The target was a response regulator from Sphingomonadaceae.

Target sequence: MSIERVLIVEDEPLIAMMLEDFLEMLGKQLAGTCDTVQSALATIADERPDAAILDINLSGGEKSWAVADALAAAGIPFVLSSGGDEVTDGHADRPRLTKPYTMDGVEKALAALDT

Starting nanobody, numbered sequentially along the chain: QVQLVESGGGSAQPGGSLRLSCAVSGSTSNIYEMGWFRQAPGKQRELVARINRIDGSTNYADSVKGRFTISRDNGWNTVYLQSNSLKPEDSAVYYCNVERVFLLLRTTEEYWGQGTQVTVSS

Folding the sequences together gives this model.
């Protein structure tokens, strides 16, 4: 199984566009870009991505853990993206993508999902 | 490849309303800005409204301020133009426009719909 259709859950537009650039350069397709938990849950159901890049912190203090739980329940592998501190115990085993983002870092994070 | 399909055009009486929609299909990555332009017979194509992804800002032509509202869905798959208090001068073909920006590749792409006719009776 290969990673081809990737969901991005990120509320900062410039960060989201940068990740979209990286997917384009890596030959991946975008399943969707979502900035809220609600829209991410809907996109998971409608688009059925192969993988996701999931930012832990969304706008308004909202955490993305409900999205992480839905991805896990659907058997969809995902990478956690953070600008800072820690991942909670529930998903500590997921690959991590940290700033500054690079094409090599994104490529390695997505490759870790295939193992 | 991005394809744009406008809908919602038609006839209205002065003071009426129409809601235009533009569906974006194909790759929707890197959408930076979406907007509506219009062209009346014998006139140049002009900006009506645009919305920017980065800061959510909107820009309207003076002739439509307070009457038209641009909006989009959460996924940037559809852009809308709510056109209220229509005037005969609003009669034109309305075109959807999408700009994609690839920051790392330092390239842009611009796409246009085929247009939808809006006719406001005089």
């Amino acid at each position: 199984m290969s990673i081809e259709r990737v969901l991005i859950v990120e509320d900062e537009p410039l960060i989201a566009m940068m990740l979209e650039d990286f997917l384009e350069m890596l030959g991946k397709q975008l399943a969707g870009t979502c900035d809220t938990v609600q829209s991410a849950l809907a996109t998971i159901a409608d688009e059925r991505p192969d993988a996701a890049i999931l930012d832990i912190n969304l706008s308004g203090g909202e955490k993305s853990w409900a999205v992480a739980d839905a991805l896990a329940a659907a058997g969809i592998p995902f990478v956690l993206s953070s600008g800072g501190d820690e991942v909670t115990d529930g998903h500590a085993d997921r690959p991590r993508l940290t700033k500054p983002y690079t094409m090599d870092g994104v490529e390695k994070a997505l490759a870790a999902l295939d193992t | 490849q991005v394809q744009l399909v406008e809908s919602g055009g038609g006839s209205a009486q002065p003071g009426g309303s129409l809601r235009l929609s533009c569906a974006v299909s194909g790759s929707t990555s890197n959408i930076y800005e979406m907007g509506w332009f219009r062209q009346a017979p014998g006139k140049q194509r002009e900006l009506v409204a645009r919305i920017n992804r980065i800061d959510g800002s909107t820009n309207y032509a003076d002739s439509v301020k307070g009457r038209f509202t641009i909006s989009r869905d959460n996924g940037w798959n559809t852009v809308y133009l709510q056109s209220n208090s229509l005037k005969p001068e609003d009669s034109a073909v309305y075109y959807c426009n999408v700009e994609r920006v690839f920051l790392l590749l330092r390239t842009t792409e611009e796409y246009w719909g085929q247009g939808t006719q809006v006719t406001v009776s005089s």

Nothing was measured here: every structure and every effect on binding was a model's prediction.

We began by mutating the binder's tyrosine 32 to asparagine, isoleucine 54 to leucine and valine 101 to leucine. Tyr32 had rested on the target's Met17 and Ile54 on Leu14, while Val101 grazed Met17 and Asp21. Together, these changes increased predicted affinity, and the variant became the current lead. Leu54 spread across Pro13, Leu14 and Met17, plausibly covering this hydrophobic patch better, while the other two positions kept their partners.

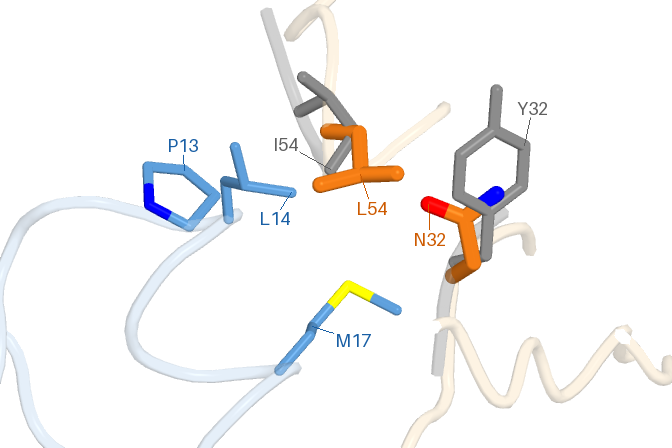
Isoleucine 54 to leucine and tyrosine 32 to asparagine beside the target's Pro13, Leu14 and Met17, with old side chains gray, new ones orange and target residues blue. These views use one predicted model apiece and draw its polar contacts as dashes; the text goes by what most predictions agree on, which may be fewer bonds.

Next came leucine 54 to isoleucine, with phenylalanine 102 to arginine in CDR3, where the ring had lain against the target's Glu24. The model expected binding to hold, so the current lead stayed. Ile54 lost Pro13, while Arg102 formed salt bridges with Asp21 and Glu24; loss and gain may have cancelled.

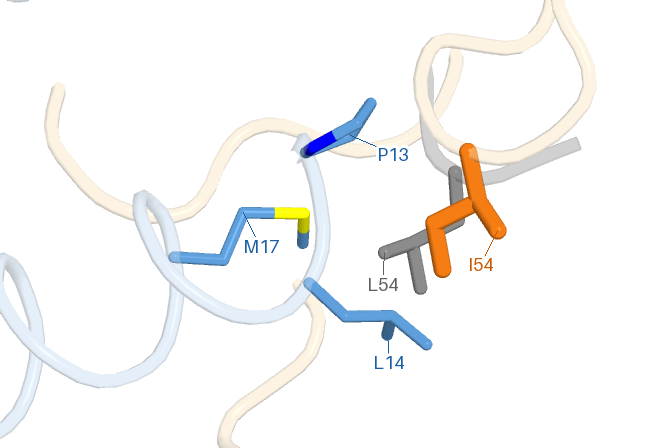
Leucine 54 to isoleucine near the target's Pro13, Leu14 and Met17.

Phenylalanine 102 to arginine returned, with serine 29 to tyrosine and asparagine 30 to glycine in CDR1. Ser29 had touched the target's Leu30, and Asn30 had hydrogen-bonded to Met17, Glu20 and Asp21. What we got was a predicted improvement, and a new lead. Tyr29 lay across Glu20, Leu23, Glu24 and Leu30 and hydrogen-bonded to the Lys28 backbone. Gly30 kept only a backbone bond to Glu20, and the binder's Arg100 and Arg102 paired with Glu24. Broader packing and complementary charge probably outweighed the lost bonds.

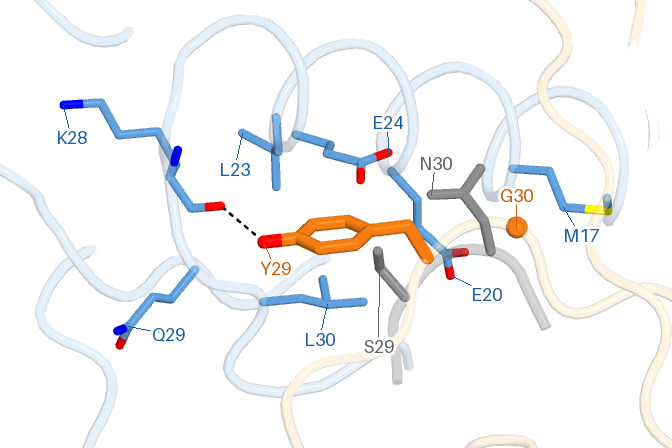
Serine 29 to tyrosine and asparagine 30 to glycine near the target's Glu20, Leu23, Glu24, Lys28 and Leu30.

We then took glycine 30 to isoleucine, leucine 54 to isoleucine and glycine 56 to asparagine. Gly30 had bonded to the target's Glu20, Leu54 had covered the Pro13 patch, and Gly56 had no lasting partner. Predicted binding was far down against the current lead. Ile30 gained packing around Ala16 and Thr33, but Ile54 lost Pro13, Tyr29 lost Leu23 and Lys28, and Arg53 slipped off Met17. Bulk at position 30 may have displaced its neighbours.

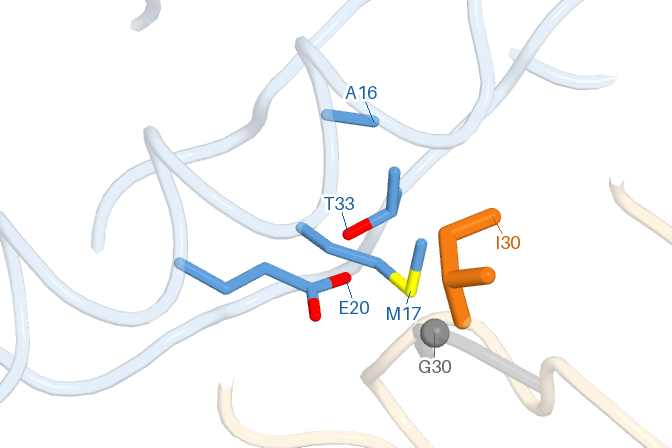
Glycine 30 to isoleucine by the target's Ala16, Met17, Glu20 and Thr33, with the old binder overlaid on the new pose.

Another variant changed serine 27 to threonine, arginine 100 to proline and leucine 104 to glutamine. Ser27 had been free, Arg100 paired with the target's Glu24, and Leu104 sat against Asp21 and Phe22. This binder was predicted to grip far worse, and the model could not place it reliably. Lost charge, a constrained CDR3 backbone or a polar group on hydrophobic surface could each have contributed.

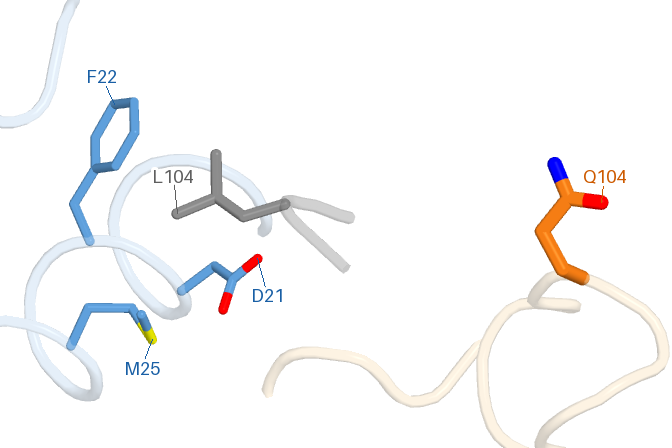
Leucine 104 to glutamine, overlaid on the earlier pose near the target's Asp21, Phe22 and Met25.

We tried tyrosine 29 to phenylalanine, arginine 102 to histidine and arginine 106 to proline. Tyr29 had bonded to the target's Lys28, Arg102 paired with Glu24, and Arg106 had no steady partner. The changes left predicted affinity about the same and were not kept. Phe29 lost the hydrogen bond but retained the packing and added Gln29, while His102 only brushed Asp21 and Glu24. Neither the hydroxyl nor that salt bridge seemed essential.

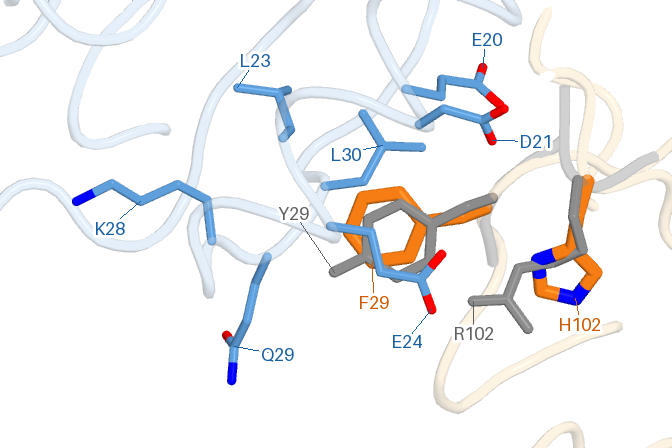
Tyrosine 29 to phenylalanine and arginine 102 to histidine near the target's Asp21, Glu24, Lys28 and Leu30.

Then came threonine 28 to alanine and glycine 56 to arginine. Thr28 had skimmed the target's Glu20 and Leu30, and Gly56 made no steady contact. The model expected binding to rise, and this became the current lead. Ala28 remained peripheral and Tyr29 lost Leu23, but Arg56 lay against Pro13, perhaps extending CDR2's coverage with its long aliphatic stem.

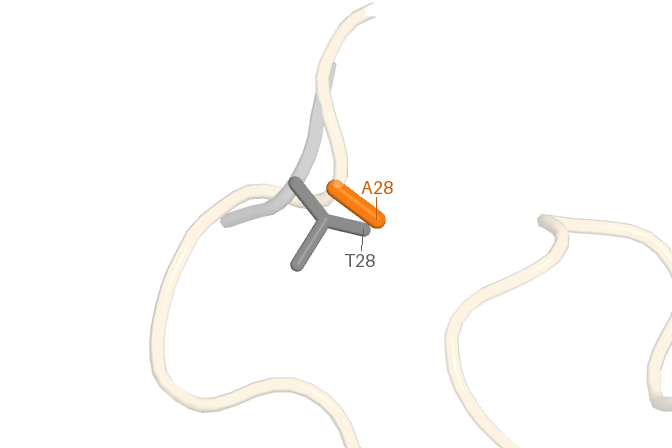
Threonine 28 to alanine, with no target residue near enough to draw.

We combined serine 27 to arginine, tyrosine 29 to phenylalanine and asparagine 32 to aspartate. Ser27 by now touched the target's Leu30 and bonded to its backbone, Tyr29 bonded to Lys28, and Asn32 rested on Met17. The result was a predicted decline. Arg27 traded its hydrogen bond for one to Ala31 and paired with Glu47, while Phe29 lost the Lys28 bond. Since Phe29 had been tolerated earlier, one suspect was Asp32, still on Met17 but bringing negative charge toward an acidic helix.

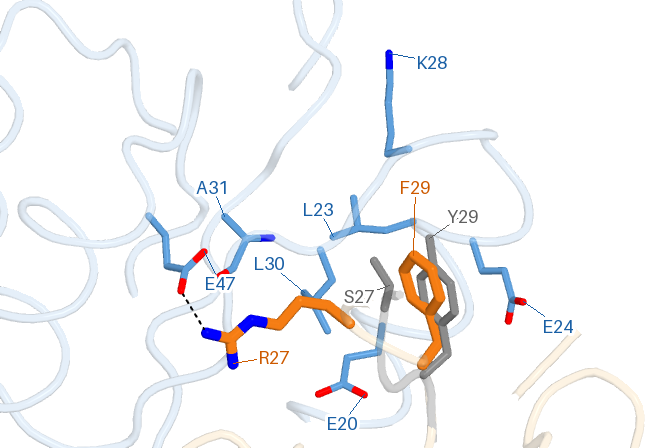
Tyrosine 29 to phenylalanine and serine 27 to arginine near the target's Lys28, Leu30, Ala31 and Glu47.

Next were asparagine 32 to phenylalanine, leucine 54 to asparagine and leucine 103 to proline. All had touched the target's Met17, and Leu103 also met Leu14 and Met18 and bonded through its backbone to Asp21. Modelled binding was far below the current lead. Phe32 stayed on Met17, but Asn54 kept only Leu14, and Pro103 lost Leu14, Met17 and the hydrogen bond, which proline cannot donate. Uncovering the hydrophobic patch probably hurt.

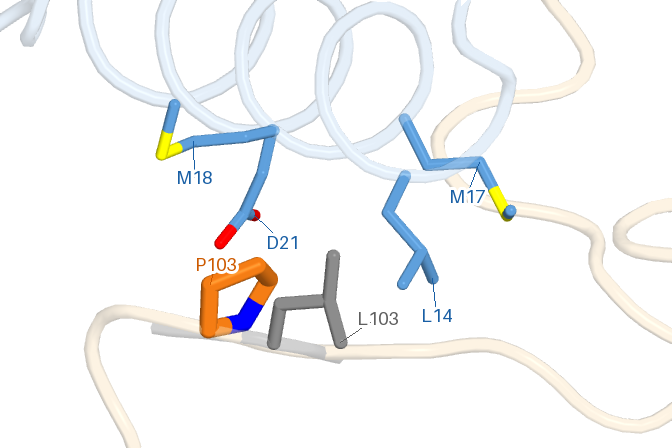
Leucine 103 to proline beside the target's Leu14, Met17, Met18 and Asp21.

We changed isoleucine 31 to methionine and arginine 53 to lysine. Ile31 had grazed the target's Met17 and Glu20, whereas Arg53 lay on Met17 and formed a salt bridge with Glu20. The predicted grip was much weaker. Yet Lys53 kept both interactions and Met31 stayed marginal. Arg56 swapped Pro13 for Asp35, and the binder's Asp73 approached the like-charged Glu47, but the contacts did not clearly explain so large a drop.

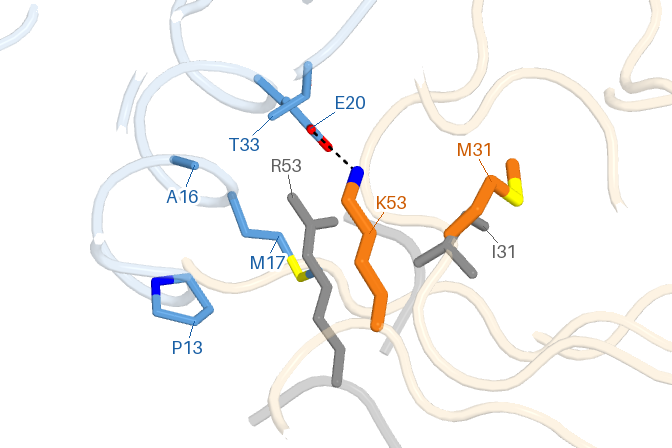
Arginine 53 to lysine and isoleucine 31 to methionine near the target's Met17, Glu20 and Thr33.

We paired tyrosine 29 to tryptophan with arginine 53 to glutamate, altering residues that had both contacted the target's Glu20. These changes sharply decreased predicted affinity, leaving no trustworthy pose. Glu53 would be expected to repel Glu20, and tryptophan may have been too large.

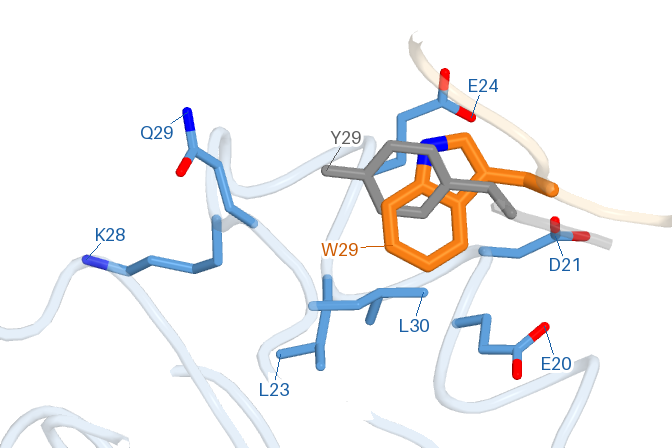
Tyrosine 29 to tryptophan, overlaid on the earlier pose near the target's Glu20, Glu24, Lys28 and Leu30.

Tyrosine 29 to phenylalanine reappeared, with asparagine 32 to glutamine and leucine 103 to phenylalanine. Tyr29 had bonded to the target's Lys28, and both Asn32 and Leu103 touched Met17. The model expected binding to fall steeply. Phe29 packed as it had before and Gln32 kept Met17, but Phe103 lost Leu14 and Met17, suggesting that a rigid ring fitted there less well than leucine.

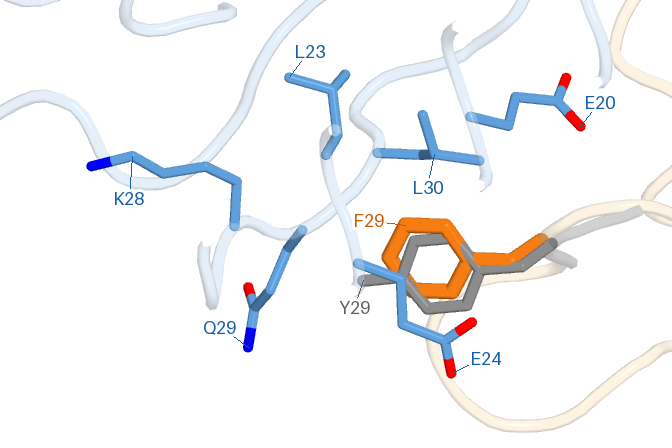
Tyrosine 29 to phenylalanine near the target's Glu20, Leu23, Glu24, Lys28 and Leu30.

Then we made isoleucine 31 to alanine, arginine 53 to phenylalanine and arginine 56 to glycine. Ile31 had been marginal, Arg53 held the target's Met17 and Glu20, and Arg56 covered Pro13. What we got was a large predicted decline, with no dependable placement. Removing two positive charges facing an acidic target was a plausible cause.

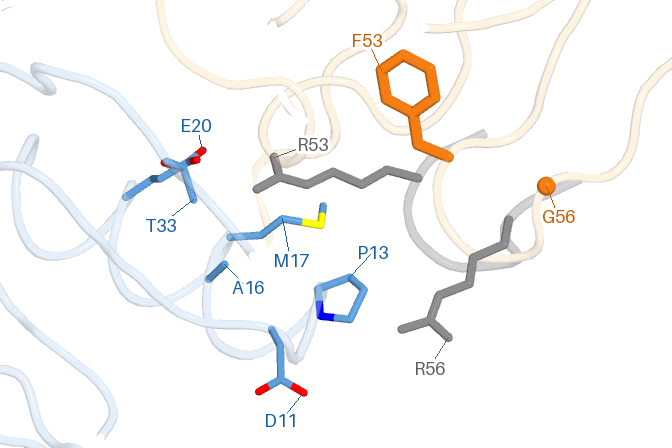
Arginine 53 to phenylalanine and arginine 56 to glycine near the target's Pro13, Met17 and Glu20.

Another combination was serine 27 to alanine, arginine 53 to lysine and arginine 56 to lysine, at residues touching the target's Leu30, Glu20 and Pro13, respectively. Predicted binding was far down on the current lead. Ala27 let go and Lys56 hardly reached Pro13, although Lys53 retained its salt bridge. Charge alone seemed insufficient.

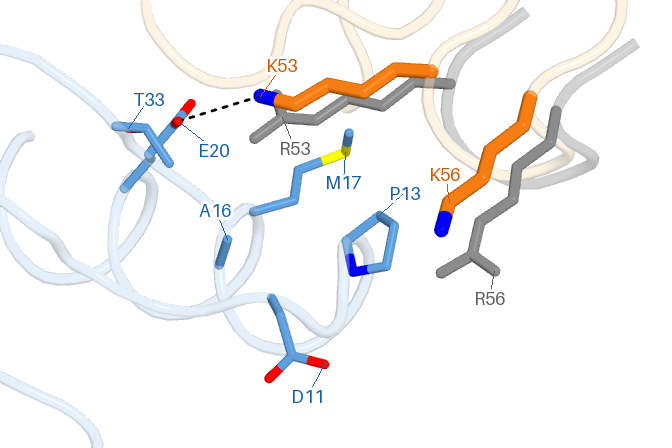
Arginine 53 to lysine and arginine 56 to lysine near the target's Pro13, Met17 and Glu20.

We mutated tyrosine 29 to histidine and leucine 103 to glycine. Tyr29 had spanned the target's Glu20, Glu24 and Leu30, and Leu103 had covered Leu14, Met17 and Met18. This binder gripped far worse in the model. His29 preserved tyrosine's contacts, but Gly103 merely brushed Asp21, pointing to lost hydrophobic packing as the likelier cause.

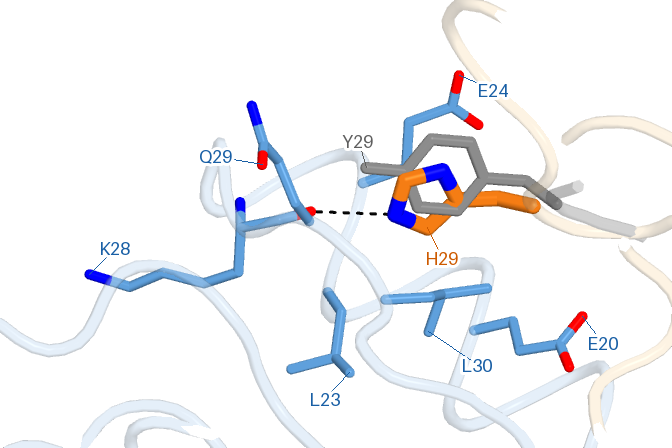
Tyrosine 29 to histidine near the target's Glu20, Leu23, Glu24, Lys28 and Leu30.

We also tried arginine 53 to valine, leucine 101 to tyrosine and leucine 103 to methionine, all at residues resting on the target's Met17. The changes greatly decreased predicted affinity. Tyr101 stayed on Met17, but Val53 lost contact, and Met103 kept only Leu14 and the Asp21 bond. Losing both the Glu20 salt bridge and methionine packing probably mattered.

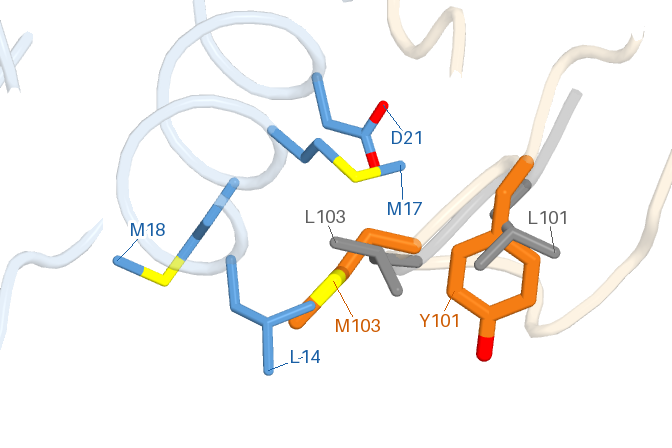
Leucine 103 to methionine and leucine 101 to tyrosine near the target's Leu14, Met17, Met18 and Asp21.

The best design was therefore the lead that acquired Ala28 and Arg56, carrying forward Tyr29, Gly30, Asn32, Leu54, Leu101 and Arg102. It had a confidently modelled interface and was predicted to bind far better than the start.

Its sequence: QVQLVESGGGSAQPGGSLRLSCAVSGSAYGINEMGWFRQAPGKQRELVARINRLDRSTNYADSVKGRFTISRDNGWNTVYLQSNSLKPEDSAVYYCNVERLRLLLRTTEEYWGQGTQVTVSS

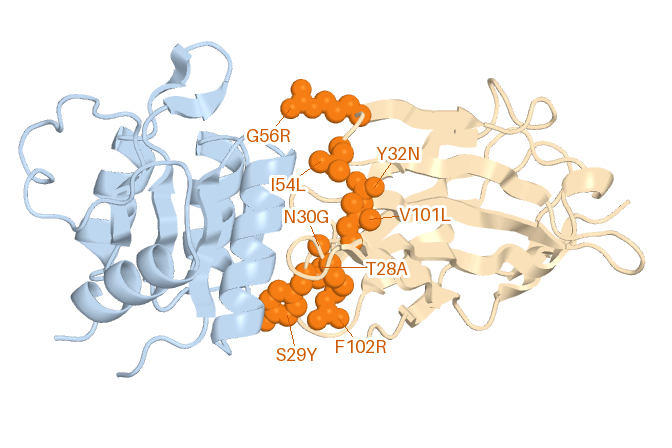
The final complex, with the target pale blue, the binder pale orange and side chains that differ from the start as orange spheres.

So what did this target want? The predictions favored covering its hydrophobic Pro13, Leu14, Met17, Met18 and Phe22 with binder leucines at 54, 101, 103 and 104, helped by Asn32 and Arg56. They favored Arg53 and Arg100 opposite the target's Glu20 and Glu24, and backbone hydrogen bonds from binder positions 103 and 104 to Asp21. In CDR1, they favored tyrosine or phenylalanine at 29, flanked by Ser27 and a small Gly30. They argued against replacing Arg53, even with lysine, replacing Leu103, adding bulk at 30, putting polar side chains at 54 or 104, or bringing negative charge near the acidic helix. Because mutations always came in groups, each of these preferences remained an inference.